# Side-chain swaps in an antibody Fv against Immunity protein 8

The starting design was an antibody Fv modelled against Immunity protein 8 from Pseudomonadota. Nothing was measured in a laboratory: the structures and the effect of every swap were computed predictions.

Target sequence: MQSVHLMGEGYEPHVTQENGKLSYSLPVDSGFISYGFAFEISRDDLDFLLSDHYRRAVLEITAHTLLQRSTLKGYDRFTQKDFNKLIVNTLHSTPDFLQTFISEINHEHHIVIEHYVKEIMDRRSASQ

Starting design, numbered sequentially along each chain: VH: EVQLVQSGAEVKKPGESLKISCKGSGYDFFLYFIGWVRQMPGKGLEWMGLISQLLNYIEYSPSFQGQVTISADKSITTAYLQWSSLKASDTAMYYCARHYSPPYSASGSWGQGTLVTVSS VL: DIVMTQTPLSSPVTLGQPASISCRSSQSLLDDDGDNLLDWLQQRPGQPPRLLIYEASNRASGVPDRFSGSGAGTDFTLKISRVEAEDVGVYYCMQSLEYPRTFGGGTKVEIK

Heavy-chain CDR-H1 and CDR-H2 lay against the target helices carrying His64, Gln68 and Tyr116, while CDR-H3 ran beside the target strand at Ile33 and Ser34. The target's Phe32 reached from a loop in between the two antibody chains. Light-chain residues also met target Tyr35 and formed salt bridges with target Arg77.

## Trial 1: Heavy-chain F30L

The verdict on heavy-chain F30L was that predicted binding worsened. In CDR-H1, Phe30 had rested against Tyr116 and Glu119 of a target helix. Leucine could not be placed reliably, but it is smaller and has no ring, so it may have covered that surface less well. Phe30 was kept.

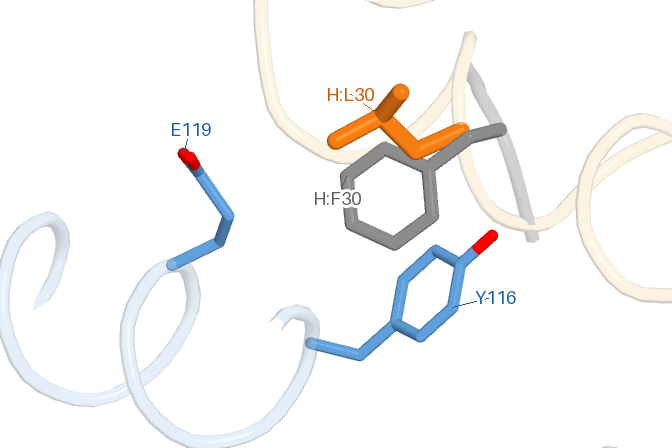
Heavy-chain F30L is shown by target Tyr116 and Glu119, with the old side chain gray, the new one orange and target residues blue. Dashes in these pictures mark polar contacts in a single prediction; the discussion ignores those that don't recur across predictions.

## Trial 2: Heavy-chain H99T

Heavy-chain H99T probably left the Fv binding about as tightly, according to the prediction. His99 in CDR-H3 had hydrogen-bonded to the backbone of target Phe32, touched Ile33 and Ser34, and bonded to Ser34 through its own backbone. Threonine's position was uncertain, so the contacts could not explain the tie. The working design did not change.

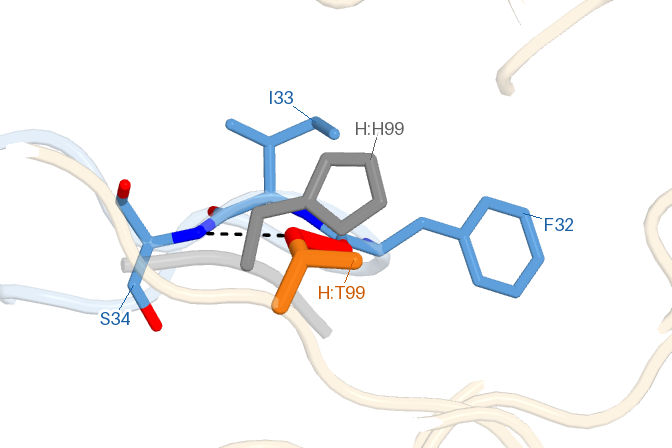
Heavy-chain H99T is shown with target Phe32, Ile33 and Ser34.

## Trial 3: Heavy-chain H99A

The call for heavy-chain H99A was that predicted binding went up. Alanine gave up histidine's hydrogen bonds but nestled against target Asp29, Phe32 and Ile33, and its backbone bonded to that of target Gly31. Nearby, heavy-chain Tyr100 gained a backbone-to-backbone bond with target Ser34, and heavy-chain Ser101 met target Tyr11 and Ser34.

A very small side chain may have let the loop settle against the target in a way that histidine and branched threonine did not. H99A entered the working design.

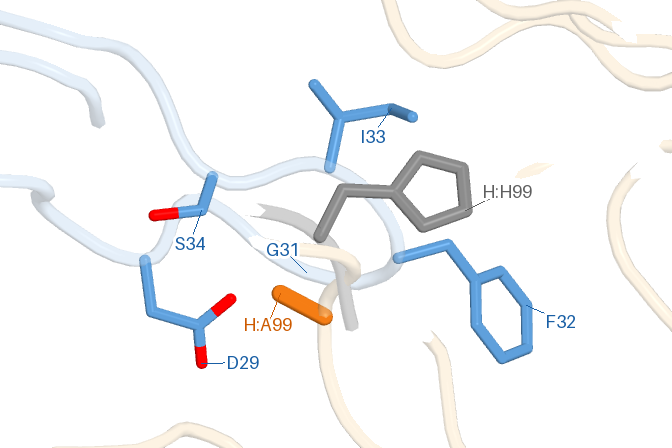
Heavy-chain H99A is shown among target Asp29, Gly31, Phe32, Ile33 and Ser34.

## Trial 4: Heavy-chain L31P

Heavy-chain L31P appeared to impair modelled binding. Leu31 in CDR-H1 had leaned on target His64, with its backbone hydrogen-bonded to target Gln68. No dependable structure emerged for proline, which restricts the backbone and lacks an amide hydrogen, and so may have distorted the loop. Leu31 stayed.

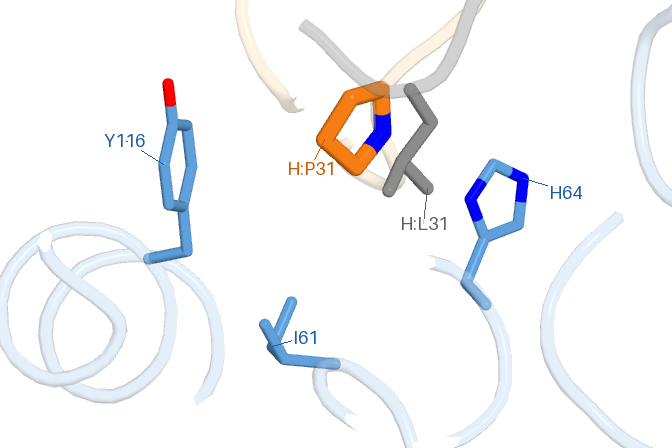
Heavy-chain L31P is shown near target Ile61, His64 and Tyr116.

## Trial 5: Heavy-chain L55Y/Y104L and light-chain R101A

For heavy-chain L55Y/Y104L with light-chain R101A, the verdict was worsened predicted binding. Leu55 in CDR-H2 had lain along target Thr65, Gln68 and Arg69, and Tyr104 in CDR-H3 against target Tyr11 and Pro27. Arg101 in CDR-L3 had hydrogen-bonded to target Ser30, which an alanine side chain cannot do. The new arrangement was unresolved, and no single swap could be blamed. All three were dropped.

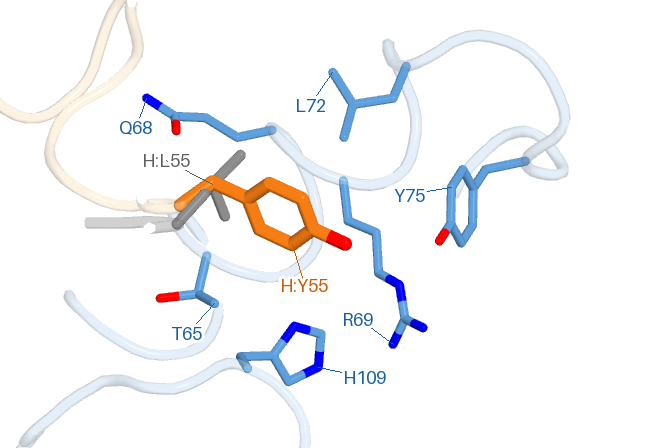
Heavy-chain L55Y is shown with target Thr65, Gln68, Arg69 and Leu72.

## Trial 6: Heavy-chain F33K

Heavy-chain F33K probably left the Fv binding far less tightly, as modelled. Phe33 in CDR-H1 had contacted target Asp29, Ser30, Gln68 and Leu72, and its backbone had bonded to Asp29. Lysine had no trustworthy placement. Despite the nearby aspartate, a flexible charged chain was presumably a poor substitute for a ring spanning that surface. Phe33 was retained.

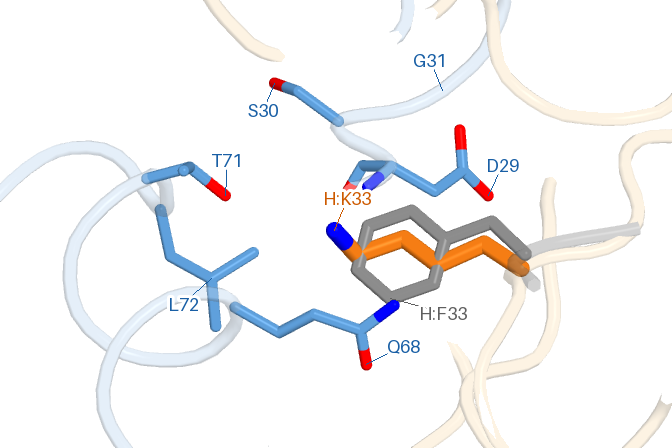
Heavy-chain F33K, laid onto the earlier pose, is shown by target Asp29, Ser30, Gln68 and Leu72.

## Trial 7: Light-chain M94W

The call for light-chain M94W was that computed binding stayed about flat. Met94 in CDR-L3 had touched target Phe32, whereas tryptophan made no consistent target contact. Heavy-chain Tyr100 also lost its backbone bonds to target Phe32 and Ser34. These losses did not account for the level outcome. The working design kept methionine.

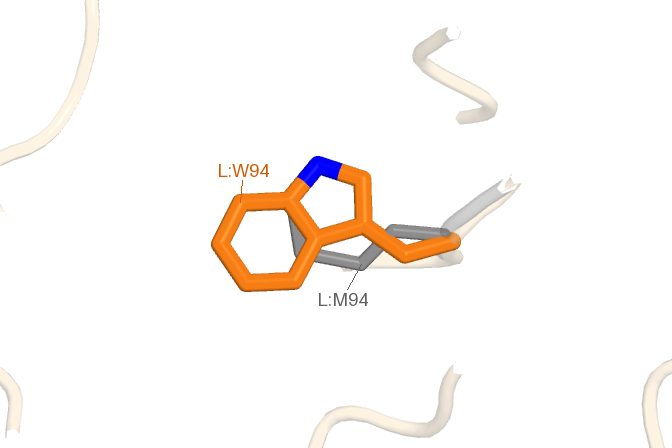
Light-chain M94W is shown with the old binder laid onto the new pose and no target residue close enough to draw.

## Trial 8: Heavy-chain L31G/R98Y and light-chain L37G

Heavy-chain L31G/R98Y with light-chain L37G appeared to impair predicted binding severely. Leu31 had contacted target His64 and Gln68, Arg98 in CDR-H3 had hydrogen-bonded to target Tyr11, and Leu37 in CDR-L1 had rested on target Tyr35. The replacements could not be located with confidence. The glycines may have removed packing and loosened their loops, but their effect was inseparable from that of R98Y. None was carried forward.

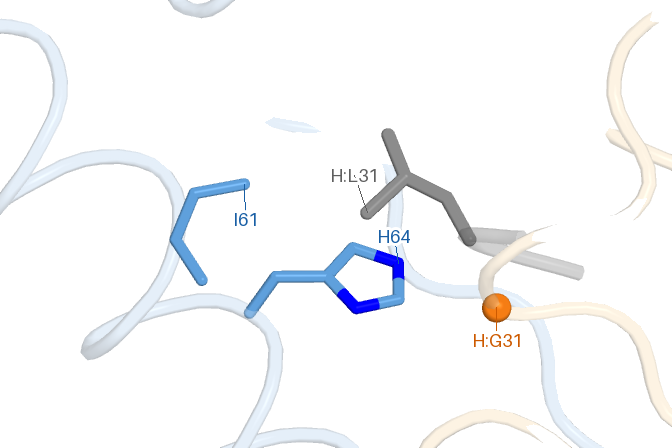
Heavy-chain L31G is shown beside target Ile61 and His64.

## Trial 9: Light-chain Y99R

The verdict on light-chain Y99R was that predicted binding improved. Tyr99 in CDR-L3 had only grazed target Ser30, Gly31 and Leu72, and arginine merely brushed Leu72. Farther away, heavy-chain Phe30 gained contact with target Ile120, and heavy-chain framework Ile76 with target His115 and Tyr116. Other contacts disappeared, including the bond from heavy-chain Asn56 to the backbone of target His110.

The local contacts explained little, so the benefit may have been indirect. Y99R joined the working design.

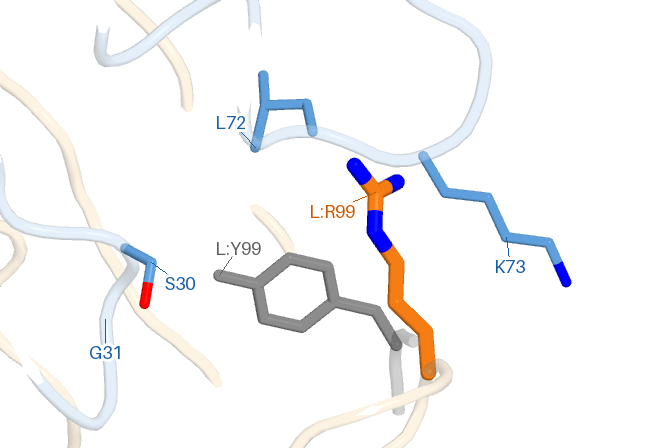
Light-chain Y99R is shown near target Ser30, Gly31, Leu72 and Lys73.

## Trial 10: Heavy-chain Y104K

By the prediction, heavy-chain Y104K probably left the Fv binding far less tightly. Tyr104 had packed against target Tyr11, whereas lysine only skimmed target Ser34. Heavy-chain Ile76 lost its new helix contacts, and heavy-chain Leu55 parted from target Thr65. The pairing of two aromatic side chains had plausibly steadied CDR-H3, and Tyr104 was kept.

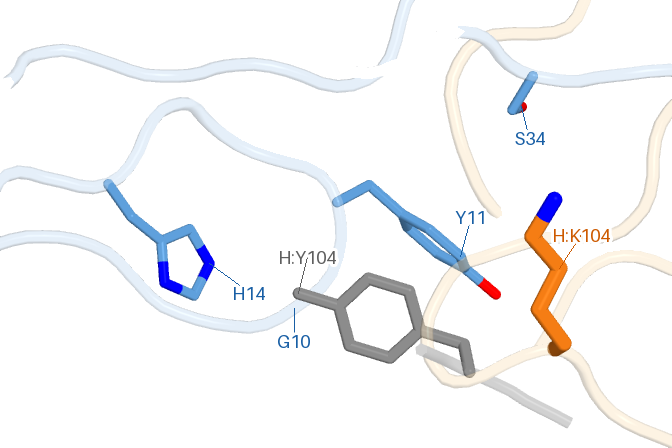
Heavy-chain Y104K is shown with target Gly10, Tyr11, His14 and Ser34.

## Trial 11: Heavy-chain L54H

The call for heavy-chain L54H was that modelled binding went sharply down. Leu54 in CDR-H2 had fitted among target His64, Thr65 and Tyr116. Histidine met target Ile111 instead, the Fv shifted, and heavy-chain Phe30 lost target Ile61 and Tyr116. A polar ring seemed ill suited to a site that had accommodated leucine's nonpolar branches. The swap was set aside.

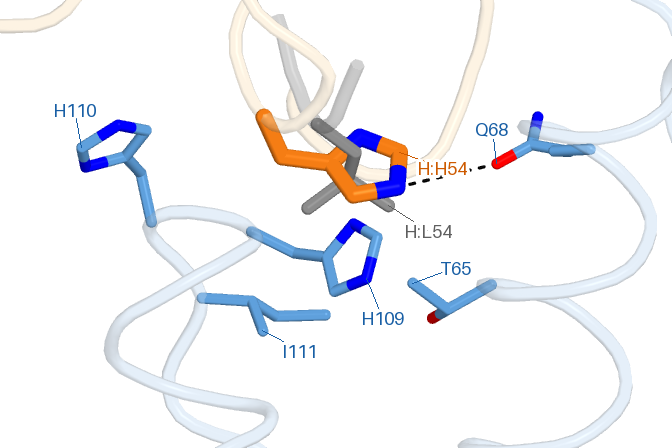
Heavy-chain L54H is shown by target Thr65, Gln68, His109, His110 and Ile111, with the old binder laid onto the new pose.

## Trial 12: Heavy-chain S101N/P103K and light-chain R99F

Heavy-chain S101N/P103K with light-chain R99F appeared to improve predicted binding. In CDR-H3, Ser101 had touched target Pro27 and hydrogen-bonded to Ser34, while asparagine simply packed against Ser34. Lys103 grazed target His14, where proline had made no lasting contact. Light-chain Phe99 lost arginine's faint touch on target Leu72.

Elsewhere, heavy-chain Tyr32 gained packing against target His64, and the backbones of heavy-chain Leu31 and Leu55 bonded to target His64 and Arg69, respectively. Hydrogen bonds to target Gln68 were lost. The gain may have reflected this wider adjustment, and no one swap could be credited. All three entered the working design.

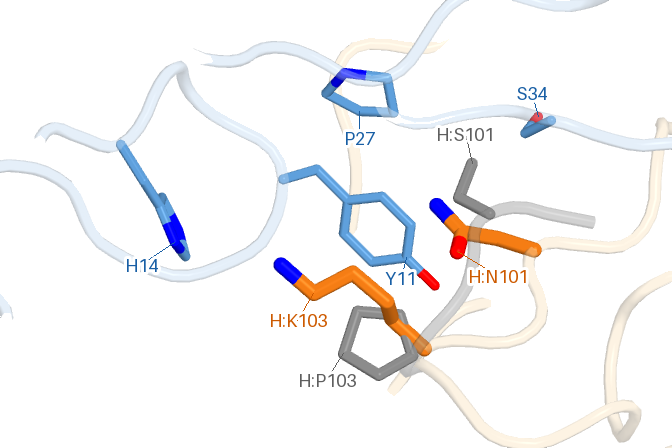
Heavy-chain S101N/P103K is shown with target Tyr11, His14, Pro27 and Ser34.

## Trial 13: Heavy-chain Y100N

For heavy-chain Y100N, the verdict was greatly worsened predicted binding. Asparagine preserved this CDR-H3 position's backbone bonds to target Phe32 and Ser34 but lost tyrosine's packing against Ile33. The recently gained bonds to target His64 and Arg69 also vanished. Backbone pairing alone was apparently insufficient without a large side chain covering the nonpolar isoleucine. Tyr100 stayed.

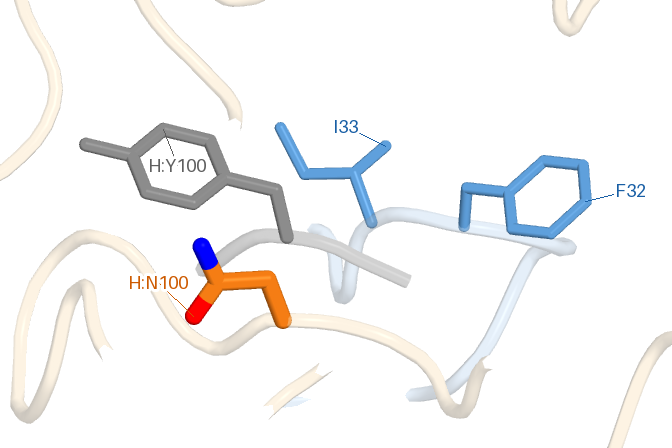
Heavy-chain Y100N is shown beside target Phe32 and Ile33.

## Trial 14: Heavy-chain K103L

Heavy-chain K103L probably left the Fv binding much less tightly, as computed. Lysine had scarcely reached target His14, and leucine made only glancing contact with target Pro27 and Gly36. Among more distant losses, light-chain Glu55 gave up its hydrogen bond to target Tyr35. A charged residue may have suited this peripheral position better, but such faint local contacts did not explain so large a drop. Lys103 was retained.

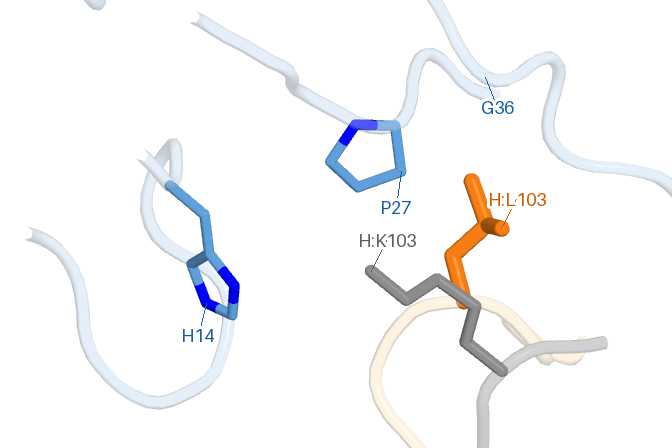
Heavy-chain K103L is shown near target His14, Pro27 and Gly36.

## Trial 15: Heavy-chain L31I

The call for heavy-chain L31I was that predicted binding went steeply down. Isoleucine still touched target His64, but the backbone hydrogen bond moved from His64 to Gln68. Heavy-chain Tyr27 lost target Tyr11, and heavy-chain Phe30 lost target Ile120. Isoleucine branches closer to the backbone than leucine and, like proline earlier, may have altered the shape of CDR-H1. Leu31 was kept.

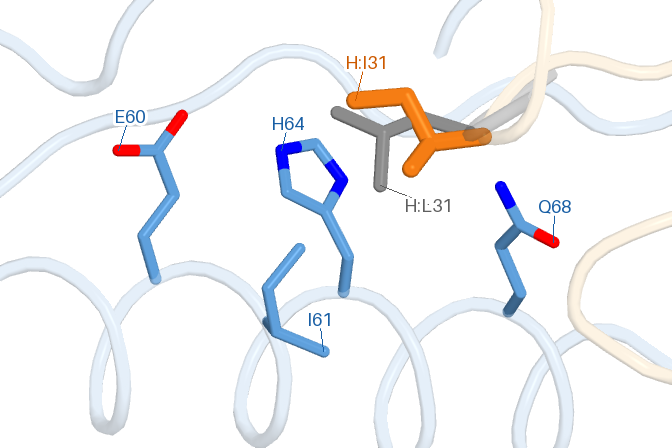
Heavy-chain L31I is shown with target Glu60, Ile61, His64 and Gln68.

## The best design and what the target wants

The working design from trial 12 was the best overall: VH: EVQLVQSGAEVKKPGESLKISCKGSGYDFFLYFIGWVRQMPGKGLEWMGLISQLLNYIEYSPSFQGQVTISADKSITTAYLQWSSLKASDTAMYYCARAYNPKYSASGSWGQGTLVTVSS VL: DIVMTQTPLSSPVTLGQPASISCRSSQSLLDDDGDNLLDWLQQRPGQPPRLLIYEASNRASGVPDRFSGSGAGTDFTLKISRVEAEDVGVYYCMQSLEFPRTFGGGTKVEIK

It differed from the start by heavy-chain H99A/S101N/P103K and light-chain Y99F. Its predicted binding was far better than the start's, although the modelled interface was only moderately confident.

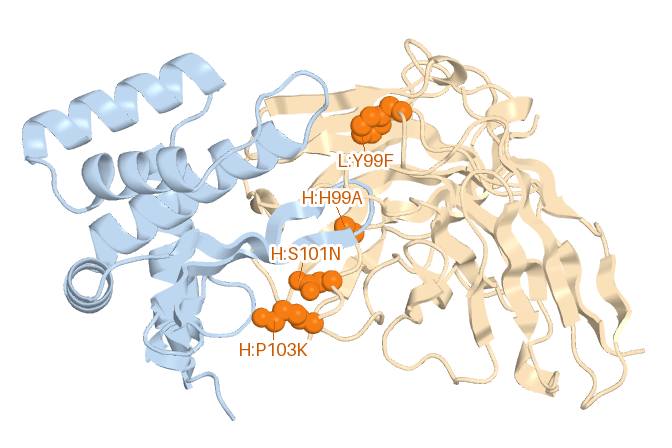
The whole final complex is shown with the target pale blue, the binder pale orange and the side chains that differ from the start as orange spheres.

Along the target's helices, the predictions favored nonpolar heavy-chain side chains of particular shapes. These were Phe30 against target Ile61, Tyr116 and Ile120, Leu31 against His64, and Leu54 among His64, Thr65 and Tyr116. Heavy-chain Phe33 spanned target Asp29 and Gln68.

In CDR-H3, they favored a small Ala99 beside target Phe32, with aromatic Tyr100 on target Ile33 and Tyr104 on target Tyr11. Lysine was preferred to leucine at heavy-chain position 103, while heavy-chain Asn101 and light-chain Phe99 were supported only as part of a combination.

The predictions argued against replacing these heavy-chain rings with smaller or charged side chains, placing a polar ring at heavy-chain position 54, or substituting heavy-chain Leu31, even with a residue as similar as isoleucine.